# Fitting a nanobody to a proteasome regulatory subunit

How does a binder hold a surface where oily and polar groups sit side by side? On the probable 26S proteasome non-ATPase regulatory subunit 9 of Caenorhabditis elegans, the site in question mixes hydrophobic and aromatic side chains with acids, amides and exposed backbone. Burying carbon tends to pay, but a polar group that loses its water needs a new partner.

The target sequence: MDHHSKAKELLQQRDELDGKIKELMLVLETNNSTMDSPLLDAEGYPLNTIDVYAVRHARHDLICLRNDRAALTEKIVVEMENENKEVSGQTATSEEKPVHRTSNEPFVKISSVVELSPADIGGFRKDDLIIQYGNLHHGNFNDMQEVAQITKQSEDKIIRVTVIRENRPVRLEICPKKWSGPGLLGCNIVPISGANV

The starting nanobody: ELQLVESGGGLVQAGGSLTVSCAASGFTFPPIGSGWSRQAPGKERELVAGISRRGNIHYADTVKGRFTISRDNAKNTLYLQMNSLKPEDTAMYYCARVEYNSRTRRFIAYWGQGTQVTVSG

The two are predicted to dock like this:
């Protein structure tokens, strides 16, 4: 295990995120918008001079990518601190292991998605079968409160989700956040099976 | 096949004028936004003029009143008219275009290779 090589890999991942962030900033800039600029006119209607839908999508993605960048920066600091211990002639190998086990068996289903909600923007679609929701999968799922807990704890952060859509796996990055509707996502998630017939 | 090609750059005296253009080819859908960015040596790229899909035009404070962005939809061409040029306007000027792919729900930015504008004096 080489801490220097791990740090270099993480730095490259952060550089890739910075490239995506720059592209999203261009969406805002070409629409004369910022993260906080008004999207409504004086009468309360959406502005008709900019692409309000695109601006909202870009703001959503920017929040999520900036949070990912911050998390990646923290990981880089940890790897550099471990490299310092190696230089001092004593190596501490307390590394993060991926604690991640996916199952191909679905455990919940998306029954509806509100347009322009965080769920819609993040890529959820009606009838998606979730096989991974953060660290949840069929093998460790007990009830819907676990999904709700992860969602609430991940406000303004990325949840990595895998769904089966049209018999194919699709990986999604969902960012729960406050929006104009109820909840943090704007979708309805129901358990799969006869357990709640 | 997708191309943004800038032209019209060159050397001009301070106080002079220059028009740069950007021809777009191979694009199927209208952009969500388009504009002109510039990058001077040792500086970050900055958007100096933008136009939204709906035609809203805006400028960086450093060029307001001197630069005019326009577009010709029939020729699929974006223009930047630069008047009252100053040495500080010396930069590589890039055409920028942003699209949204509704199928993948991703934004895609496109840039040209740039055209050099040099203002002497």
């Amino acid at each position: 295990m080489d801490h220097h090589s791990k740090a270099k890999e993480l730095l490259q991942q952060r550089d890739e995120l910075d490239g995506k962030i720059k592209e999203l900033m261009l969406v805002l800039e070409t629409n004369n918008s910022t993260m906080d600029s008004p999207l409504l006119d004086a009468e309360g209607y959406p502005l008709n001079t900019i692409d309000v839908y695109a601006v909202r999508h870009a703001r959503h993605d920017l929040i999520c990518l900036r949070n990912d960048r911050a998390a990646l920066t923290e990981k880089i600091v940890v790897e550099m601190e471990n490299e310092n211990k190696e230089v001092s002639g004593q190596t501490a190998t307390s590394e993060e292991k991926p604690v991640h086990r996916t199952s191909n068996e679905p455990f919940v289903k998306i029954s509806s998605v509100v347009e322009l909600s965080p769920a819609d923007i993040g890529g959820f679609r009606k009838d998606d079968l979730i096989i991974q929701y953060g660290n949840l999968h069929h093998g460790n799922f007990n009830d819907m409160q676990e999904v709700a807990q992860i969602t609430k704890q991940s406000e303004d952060k990325i949840i990595r989700v895998t769904v089966i859509r049209e018999n194919r796996p699709v990986r999604l990055e969902i960012c729960p956040k406050k929006w104009s509707g109820p909840g943090l996502l704007g979708c309805n998630i129901v358990p799969i099976s006869g357990a709640n017939v | 096949e997708l191309q943004l090609v800038e032209s019209g750059g060159g050397l001009v005296q301070a106080g002079g004028s220059l028009t740069v253009s950007c021809a777009a080819s191979g694009f199927t859908f209208p952009p969500i936004g388009s504009g002109w960015s510039r990058q001077a040596p040792g500086k970050e790229r900055e958007l100096v003029a933008g136009i939204s899909r709906r035609g809203n035009i805006h400028y960086a404070d450093t060029v307001k009143g001197r630069f005019t962005i326009s577009r010709d939809n029939a020729k699929n061409t974006l223009y930047l008219q630069m008047n009252s040029l100053k040495p500080e306007d010396t930069a590589m000027y890039y055409c920028a275009r942003v699209e949204y792919n509704s199928r993948t729900r991703r934004f895609i930015a496109y840039w040209g290779q740039g055209t050099q504008v040099t203002v002497s004096g």

All structures and binding outcomes here are computer predictions, not measurements. Residues are numbered sequentially along each chain, without an antibody scheme, and CDR1 to CDR3 are the nanobody's binding loops. Each variant is compared with the parent, the best nanobody so far.

## Ser52→Asn

Q: What does Ser52→Asn do in CDR2?

A: Computed binding goes up sharply, and this variant becomes the parent. Serine rests against target Asn31 and hydrogen-bonds to the backbone of target Thr49. Asparagine keeps those contacts and also hydrogen-bonds to Asn31. Its longer amide probably satisfies a polar group that serine only covers.

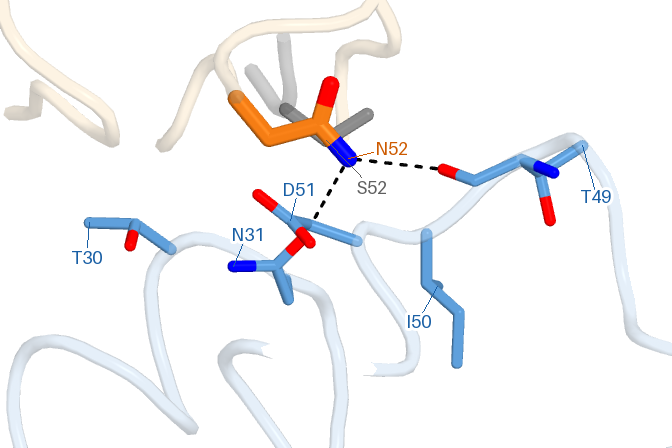
Ser52→Asn near target Asn31 and Thr49, with the old side chain gray, the new one orange and target residues blue. Here and below, any dashes link polar atoms that lie close in one sampled model; a bond that most other predictions lack is treated as absent in the text.

## His58→Asn

Q: How does His58→Asn fare, further along CDR2?

A: Computed binding holds level, so the parent stays. Asparagine preserves the hydrogen bond to target Glu29's backbone and the contact with target Asn32, but leaves target Thr30. The backbone bond may matter more than the ring.

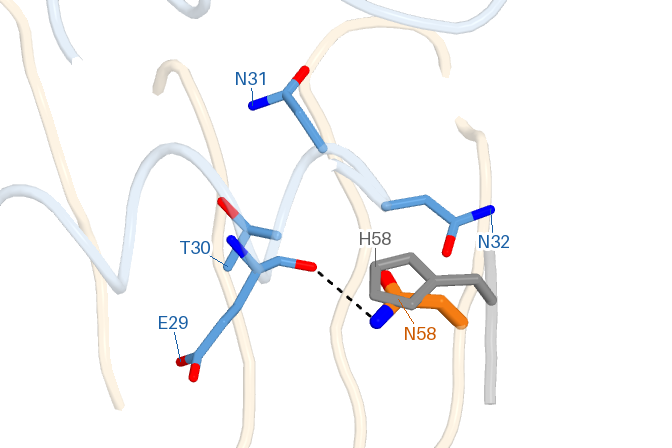
His58→Asn beside target Glu29, Thr30 and Asn32.

## Ser34→Gln

Q: What follows from Ser34→Gln in CDR1?

A: There is little change in computed binding, and serine is retained. Either side chain only grazes target Thr30, so the extra length apparently finds no useful partner.

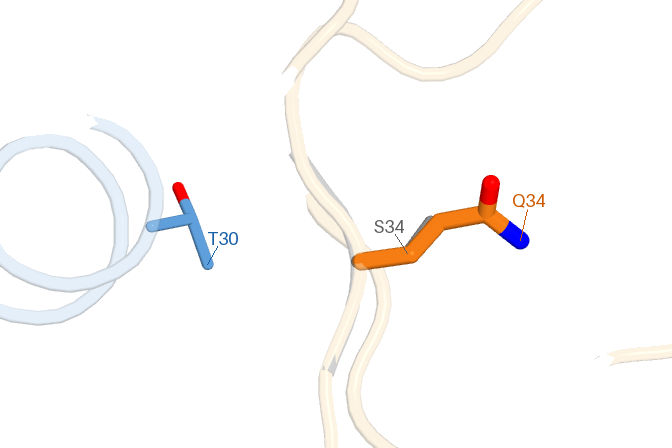
Ser34→Gln near target Thr30, with the parent overlaid on the new pose.

## Ala96→Trp

Q: What about Ala96→Trp, at the base of CDR3?

A: Computed binding goes up, giving a new parent. Both residues touch target Leu26, but the broad indole plausibly covers that hydrophobic side chain better. Shifts nearby may contribute: binder Trp111 gains a hydrogen bond to target Glu23 and binder Phe107 reaches target Asp61, although binder Val98 loses its packing.

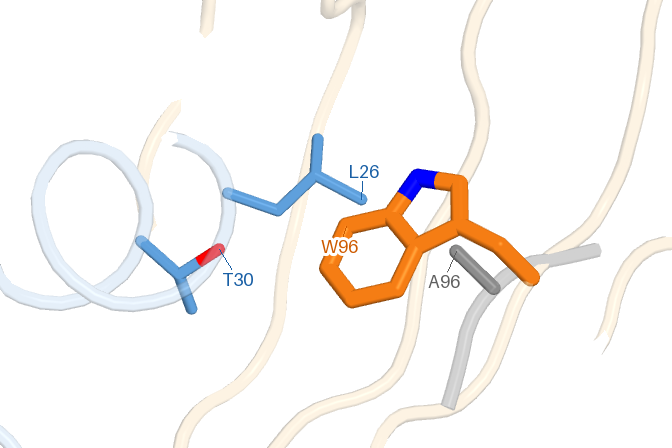
Ala96→Trp beside target Leu26 and Thr30.

## Asn56→Ser, His58→Asn, Ile108→Val

Q: How do Asn56→Ser, His58→Asn and Ile108→Val combine?

A: Computed binding goes down, and the parent stands. Ser56 adds a hydrogen bond to target Thr49's backbone, but Asn58 gives up histidine's bond to target Asn32 and its packing against target Glu29 and Thr30. Position 108 has no lasting contact either way. The losses may outweigh the gain, though no single replacement can be blamed.

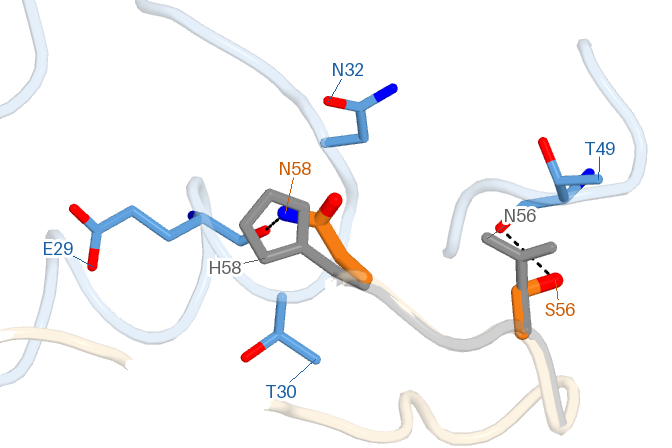
His58→Asn and Asn56→Ser near target Glu29, Asn32 and Thr49, with the parent overlaid.

## Asn52→Leu, Arg105→Thr, Phe107→Leu

Q: What happens with Asn52→Leu plus Arg105→Thr and Phe107→Leu in CDR3?

A: Computed binding goes down steeply, and the variant is dropped. The nanobody sits differently, with Leu52 against target Thr73, Ile76, Val77 and Met80. Leucine cannot reproduce asparagine's side-chain hydrogen bonds, and Phe107's contacts around target Leu24, Val27 and His57 vanish. Either loss could unseat the binder.

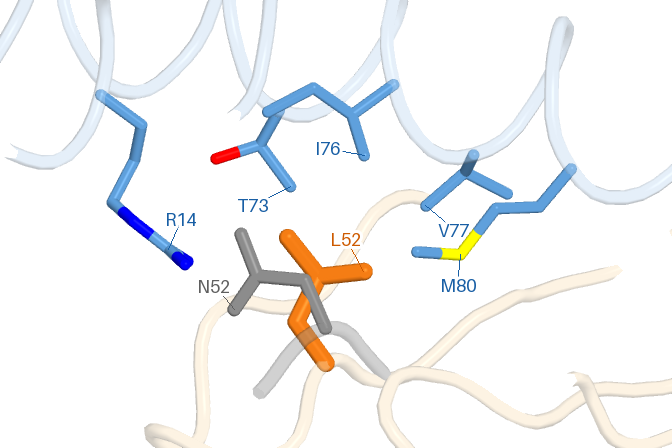
Asn52→Leu near target Ile76, Val77 and Met80, with the parent overlaid.

## Tyr100→Asn, Arg105→Gln, Ala109→Tyr

Q: Where do Tyr100→Asn, Arg105→Gln and Ala109→Tyr lead, all within CDR3?

A: Computed binding goes down, so none is kept. Tyr109 extends alanine's contact with target Glu23 to Leu24 and Val27, and Gln105 hydrogen-bonds to target Tyr53. However, Asn100 only brushes target Tyr53 and His57, where tyrosine packs, and binder Asn52 loses its bond to target Thr49. The new contacts seem not to repay those losses.

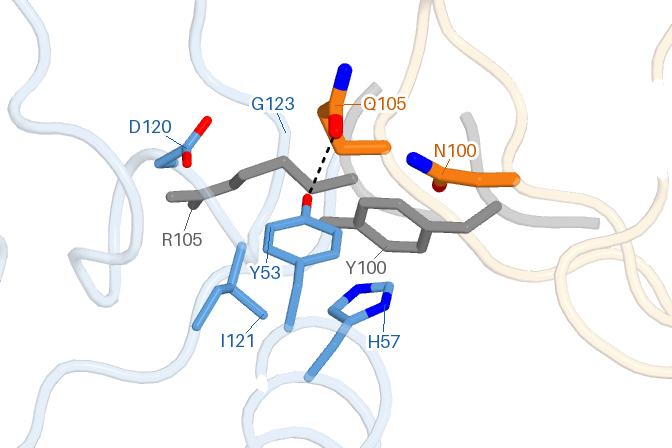
Arg105→Gln and Tyr100→Asn near target Tyr53, His57 and Gly123, with the parent overlaid.

## Ile32→Val, Asn52→Tyr, Arg105→Leu

Q: What comes of Ile32→Val, Asn52→Tyr and Arg105→Leu, one in each CDR?

A: Computed binding goes far down, leaving the parent in place. There, Ile32 touches target Val27 and Arg105 bonds to target Ile121's backbone, but the variant cannot be placed reliably for comparison. Crowding by Tyr52 is only a guess.

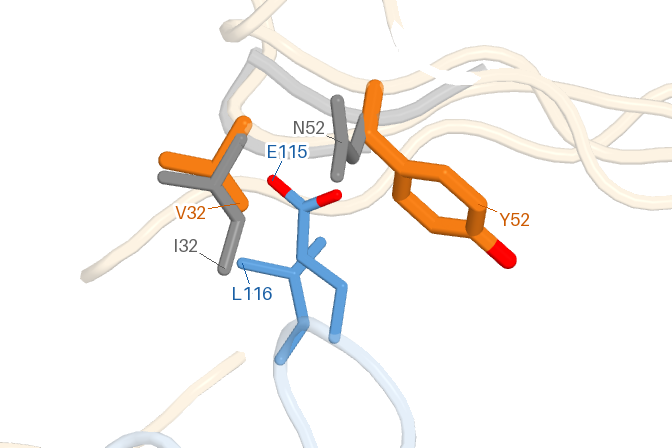
Asn52→Tyr and Ile32→Val with target Glu115 and Leu116, the parent overlaid.

## His58→Asn alongside Trp96

Q: What does His58→Asn do now that the parent carries Trp96?

A: Again computed binding barely moves, and histidine stays. The hydrogen bond to target Asn32 goes, while the one to target Glu29's backbone survives. This suggests His58→Asn alone does not explain the earlier drop with Ser56 and Val108.

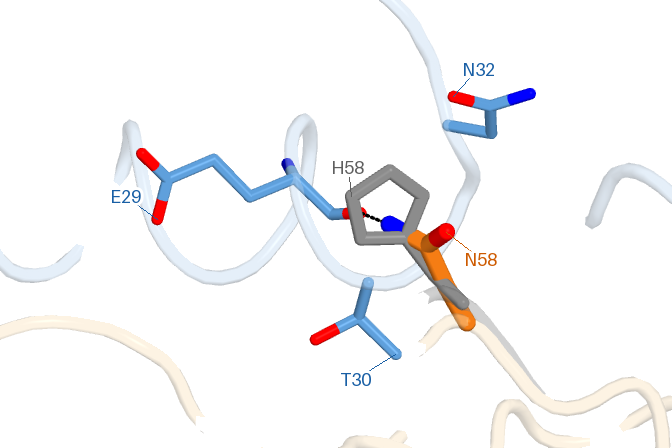
His58→Asn next to target Glu29, Thr30 and Asn32.

## Arg54→Asn, Ser102→Pro, Arg105→Gly

Q: How does the nanobody take Arg54→Asn, Ser102→Pro and Arg105→Gly?

A: Computed binding is about the same, and the parent remains. Asn54 keeps arginine's bond to target Asn48's backbone and trades packing for a backbone bond at target Ile50. Pro102 and Gly105 hardly meet the target. Neither arginine appears essential.

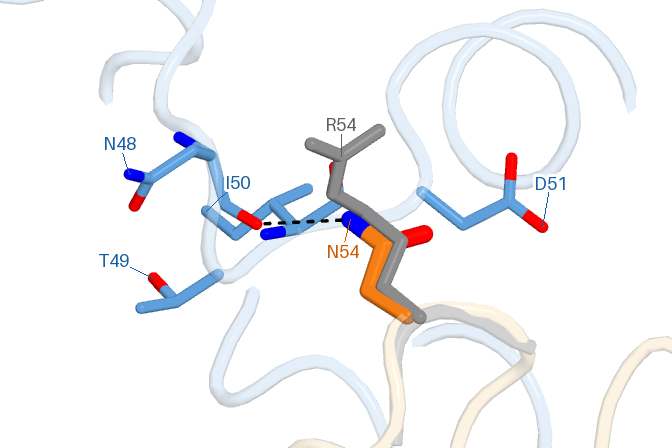
Arg54→Asn beside target Asn48 through Asp51.

## Gly50→Asn, Asn52→Gln, Phe107→Val

Q: What is the effect of Gly50→Asn, Asn52→Gln and Phe107→Val?

A: Computed binding goes down heavily, and all are discarded. No dependable pose emerges to explain why. Larger CDR2 residues may fit poorly near target Thr30 and Asn31, or valine may be too small for phenylalanine's patch.

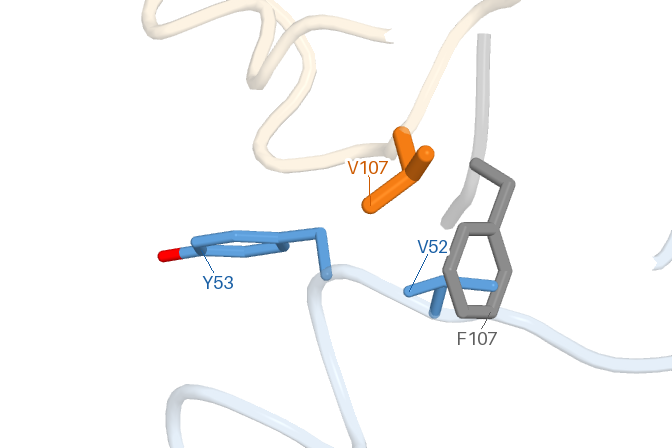
Phe107→Val with target Val52 and Tyr53, the parent overlaid.

## Ser34→Met, His58→Asn, Trp96→Ala

Q: How do Ser34→Met, His58→Asn and Trp96→Ala fare together?

A: They send computed binding far down, so the parent stays. Met34 skims target Thr30, and Asn58's backbone bond shifts there from target Glu29. Ala96 still touches target Leu26, but binder Trp111 loses its bond to target Glu23. Given the earlier single replacements, removing tryptophan is the likeliest cause.

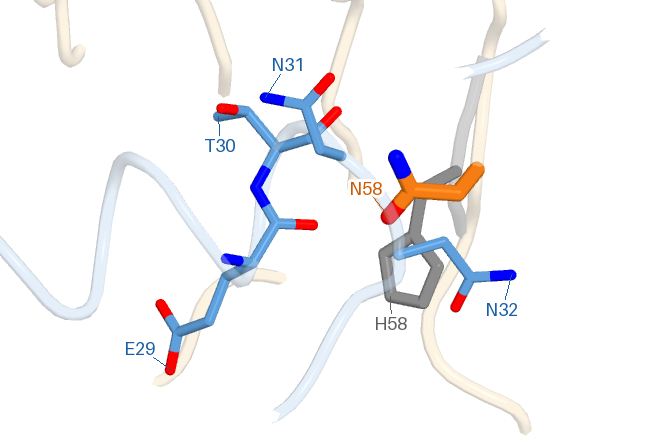
His58→Asn near target Glu29 through Asn32, with the parent overlaid.

## Asn56→Ser, Trp96→Val, Arg105→Tyr

Q: And Asn56→Ser with Trp96→Val and Arg105→Tyr?

A: Computed binding goes down, and the variant is set aside. Ser56 still meets target Thr49, while position 105 moves from target Ile121 and Gly123 to Arg125. Val96 retains contact with target Leu26 but offers less surface than tryptophan, a plausible cost that this variant cannot isolate.

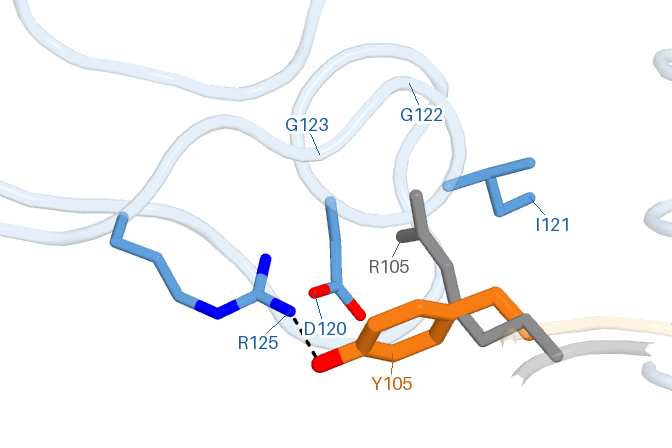
Arg105→Tyr near target Ile121, Gly123 and Arg125.

## Ile32→Tyr, Ile51→His, His58→Lys

Q: What results from Ile32→Tyr, Ile51→His and His58→Lys?

A: Computed binding goes down a long way, and nothing carries forward. The parent's Ile32 and His58 lie against the target's stretch from Val27 to Asn32, which Ile51 scarcely reaches. The variant's placement is too uncertain to show what its added bulk and charge do.

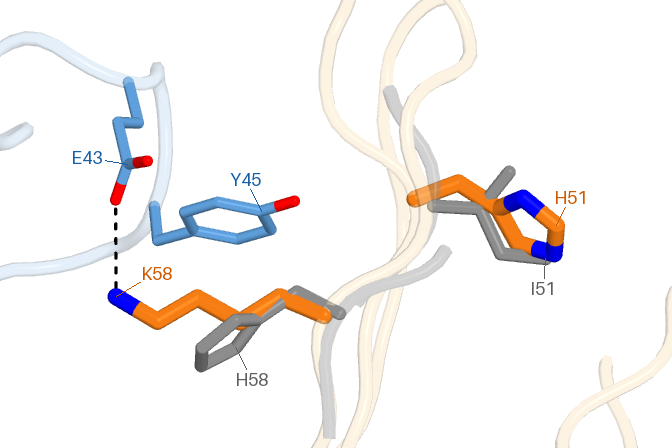
His58→Lys and Ile51→His with target Glu43 and Tyr45, the parent overlaid.

## Arg53→Ser, Arg54→Lys, Asn56→Ser

Q: What do Arg53→Ser, Arg54→Lys and Asn56→Ser do within CDR2?

A: Computed binding goes up slightly, making this the parent. Ser53 hydrogen-bonds to target Asp51 in place of a salt bridge. Lys54 leaves target Asn48 to lie along Thr49, Ile50 and Asp51, and Ser56 adds a bond to target Thr49's backbone. The loops may fit together more closely, but the credit belongs to the set.

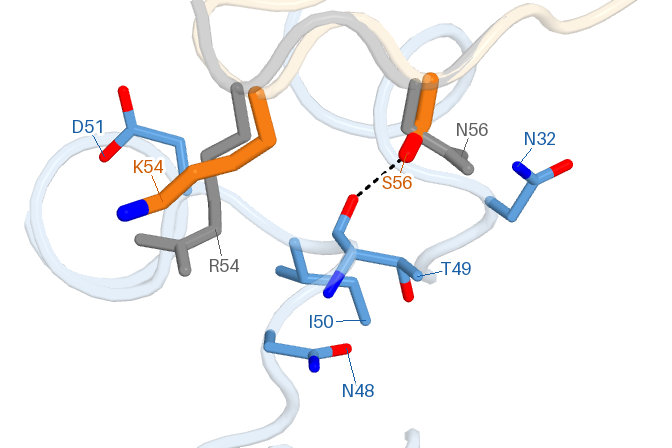
Arg54→Lys and Asn56→Ser beside target Asn48 through Asp51.

## Ser34→Gln, His58→Asn, Trp96→Ala

Q: How does this parent respond to Ser34→Gln, His58→Asn and Trp96→Ala?

A: Computed binding goes down, so they are not adopted. Gln34 hardly reaches target Thr30, and Asn58 bonds to that residue's backbone. Each was neutral alone in earlier parents, which points toward alanine's smaller surface against target Leu26.

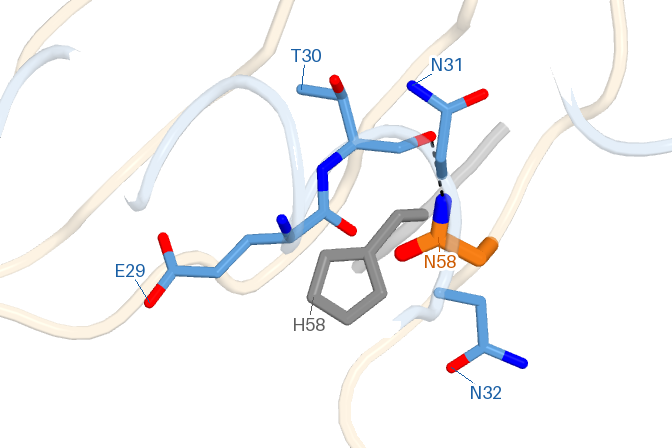
His58→Asn alongside target Glu29 through Asn32.

## Ser53→Arg

Q: What does the reversal Ser53→Arg do?

A: It leaves computed binding essentially unchanged, and serine stays. The salt bridge to target Asp51 returns, but the cost of stripping water from both charges may leave it worth no more than serine's hydrogen bond.

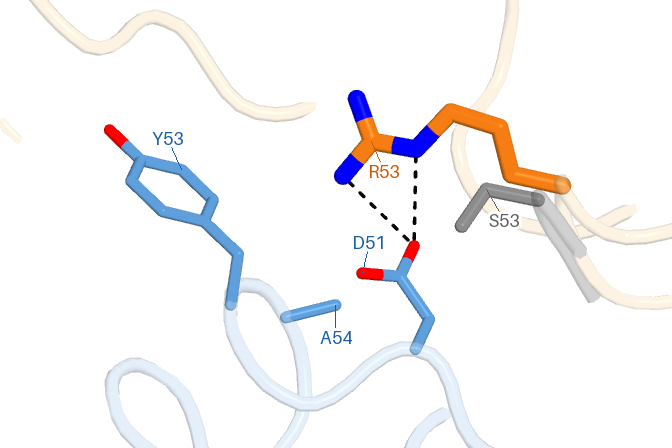
Ser53→Arg near target Asp51, Tyr53 and Ala54, with the parent overlaid.

## Tyr100→His

Q: What about Tyr100→His in CDR3?

A: Computed binding holds steady, and tyrosine is kept. Histidine still lies against target Tyr53 and His57 but lacks the hydrogen bond to His57. Ring packing may be what counts, although binder Arg105's new salt bridge with target Asp120 could mask a loss.

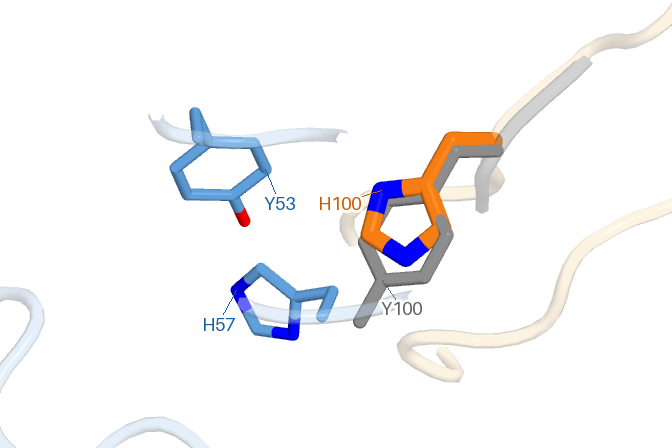
Tyr100→His near target Tyr53 and His57, with the parent overlaid.

## The resulting nanobody

The best design carries Ser52→Asn, Arg53→Ser, Arg54→Lys, Asn56→Ser and Ala96→Trp. Its computed binding is far above the starting nanobody's, and its interface is predicted with moderate confidence.

Its sequence: ELQLVESGGGLVQAGGSLTVSCAASGFTFPPIGSGWSRQAPGKERELVAGINSKGSIHYADTVKGRFTISRDNAKNTLYLQMNSLKPEDTAMYYCWRVEYNSRTRRFIAYWGQGTQVTVSG

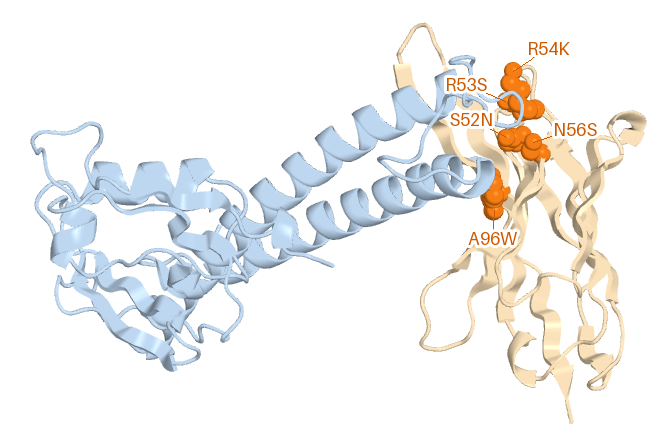
The final complex, with the target pale blue, the binder pale orange and side chains that differ from the start as orange spheres.

## What this target wants

The predictions favor compact hydrogen-bonding residues against the target's loops and aromatic rings against its helices. The clearest cases are binder Asn52, bridging target Asn31 and Thr49, and binder Trp96 over target Leu26. Tyrosine or histidine at binder position 100 suits target Tyr53 and His57. Binder Phe107 spans target Leu24, Val27 and His57, though it is never tested alone.

There is more freedom at binder position 58 (histidine or asparagine) and position 53 (serine or arginine), and positive charge seems optional at 54 and 105. The predictions argue against shrinking Trp96 or Phe107 and against leucine, tyrosine or glutamine at 52, with the caution that those variants all carry other replacements too.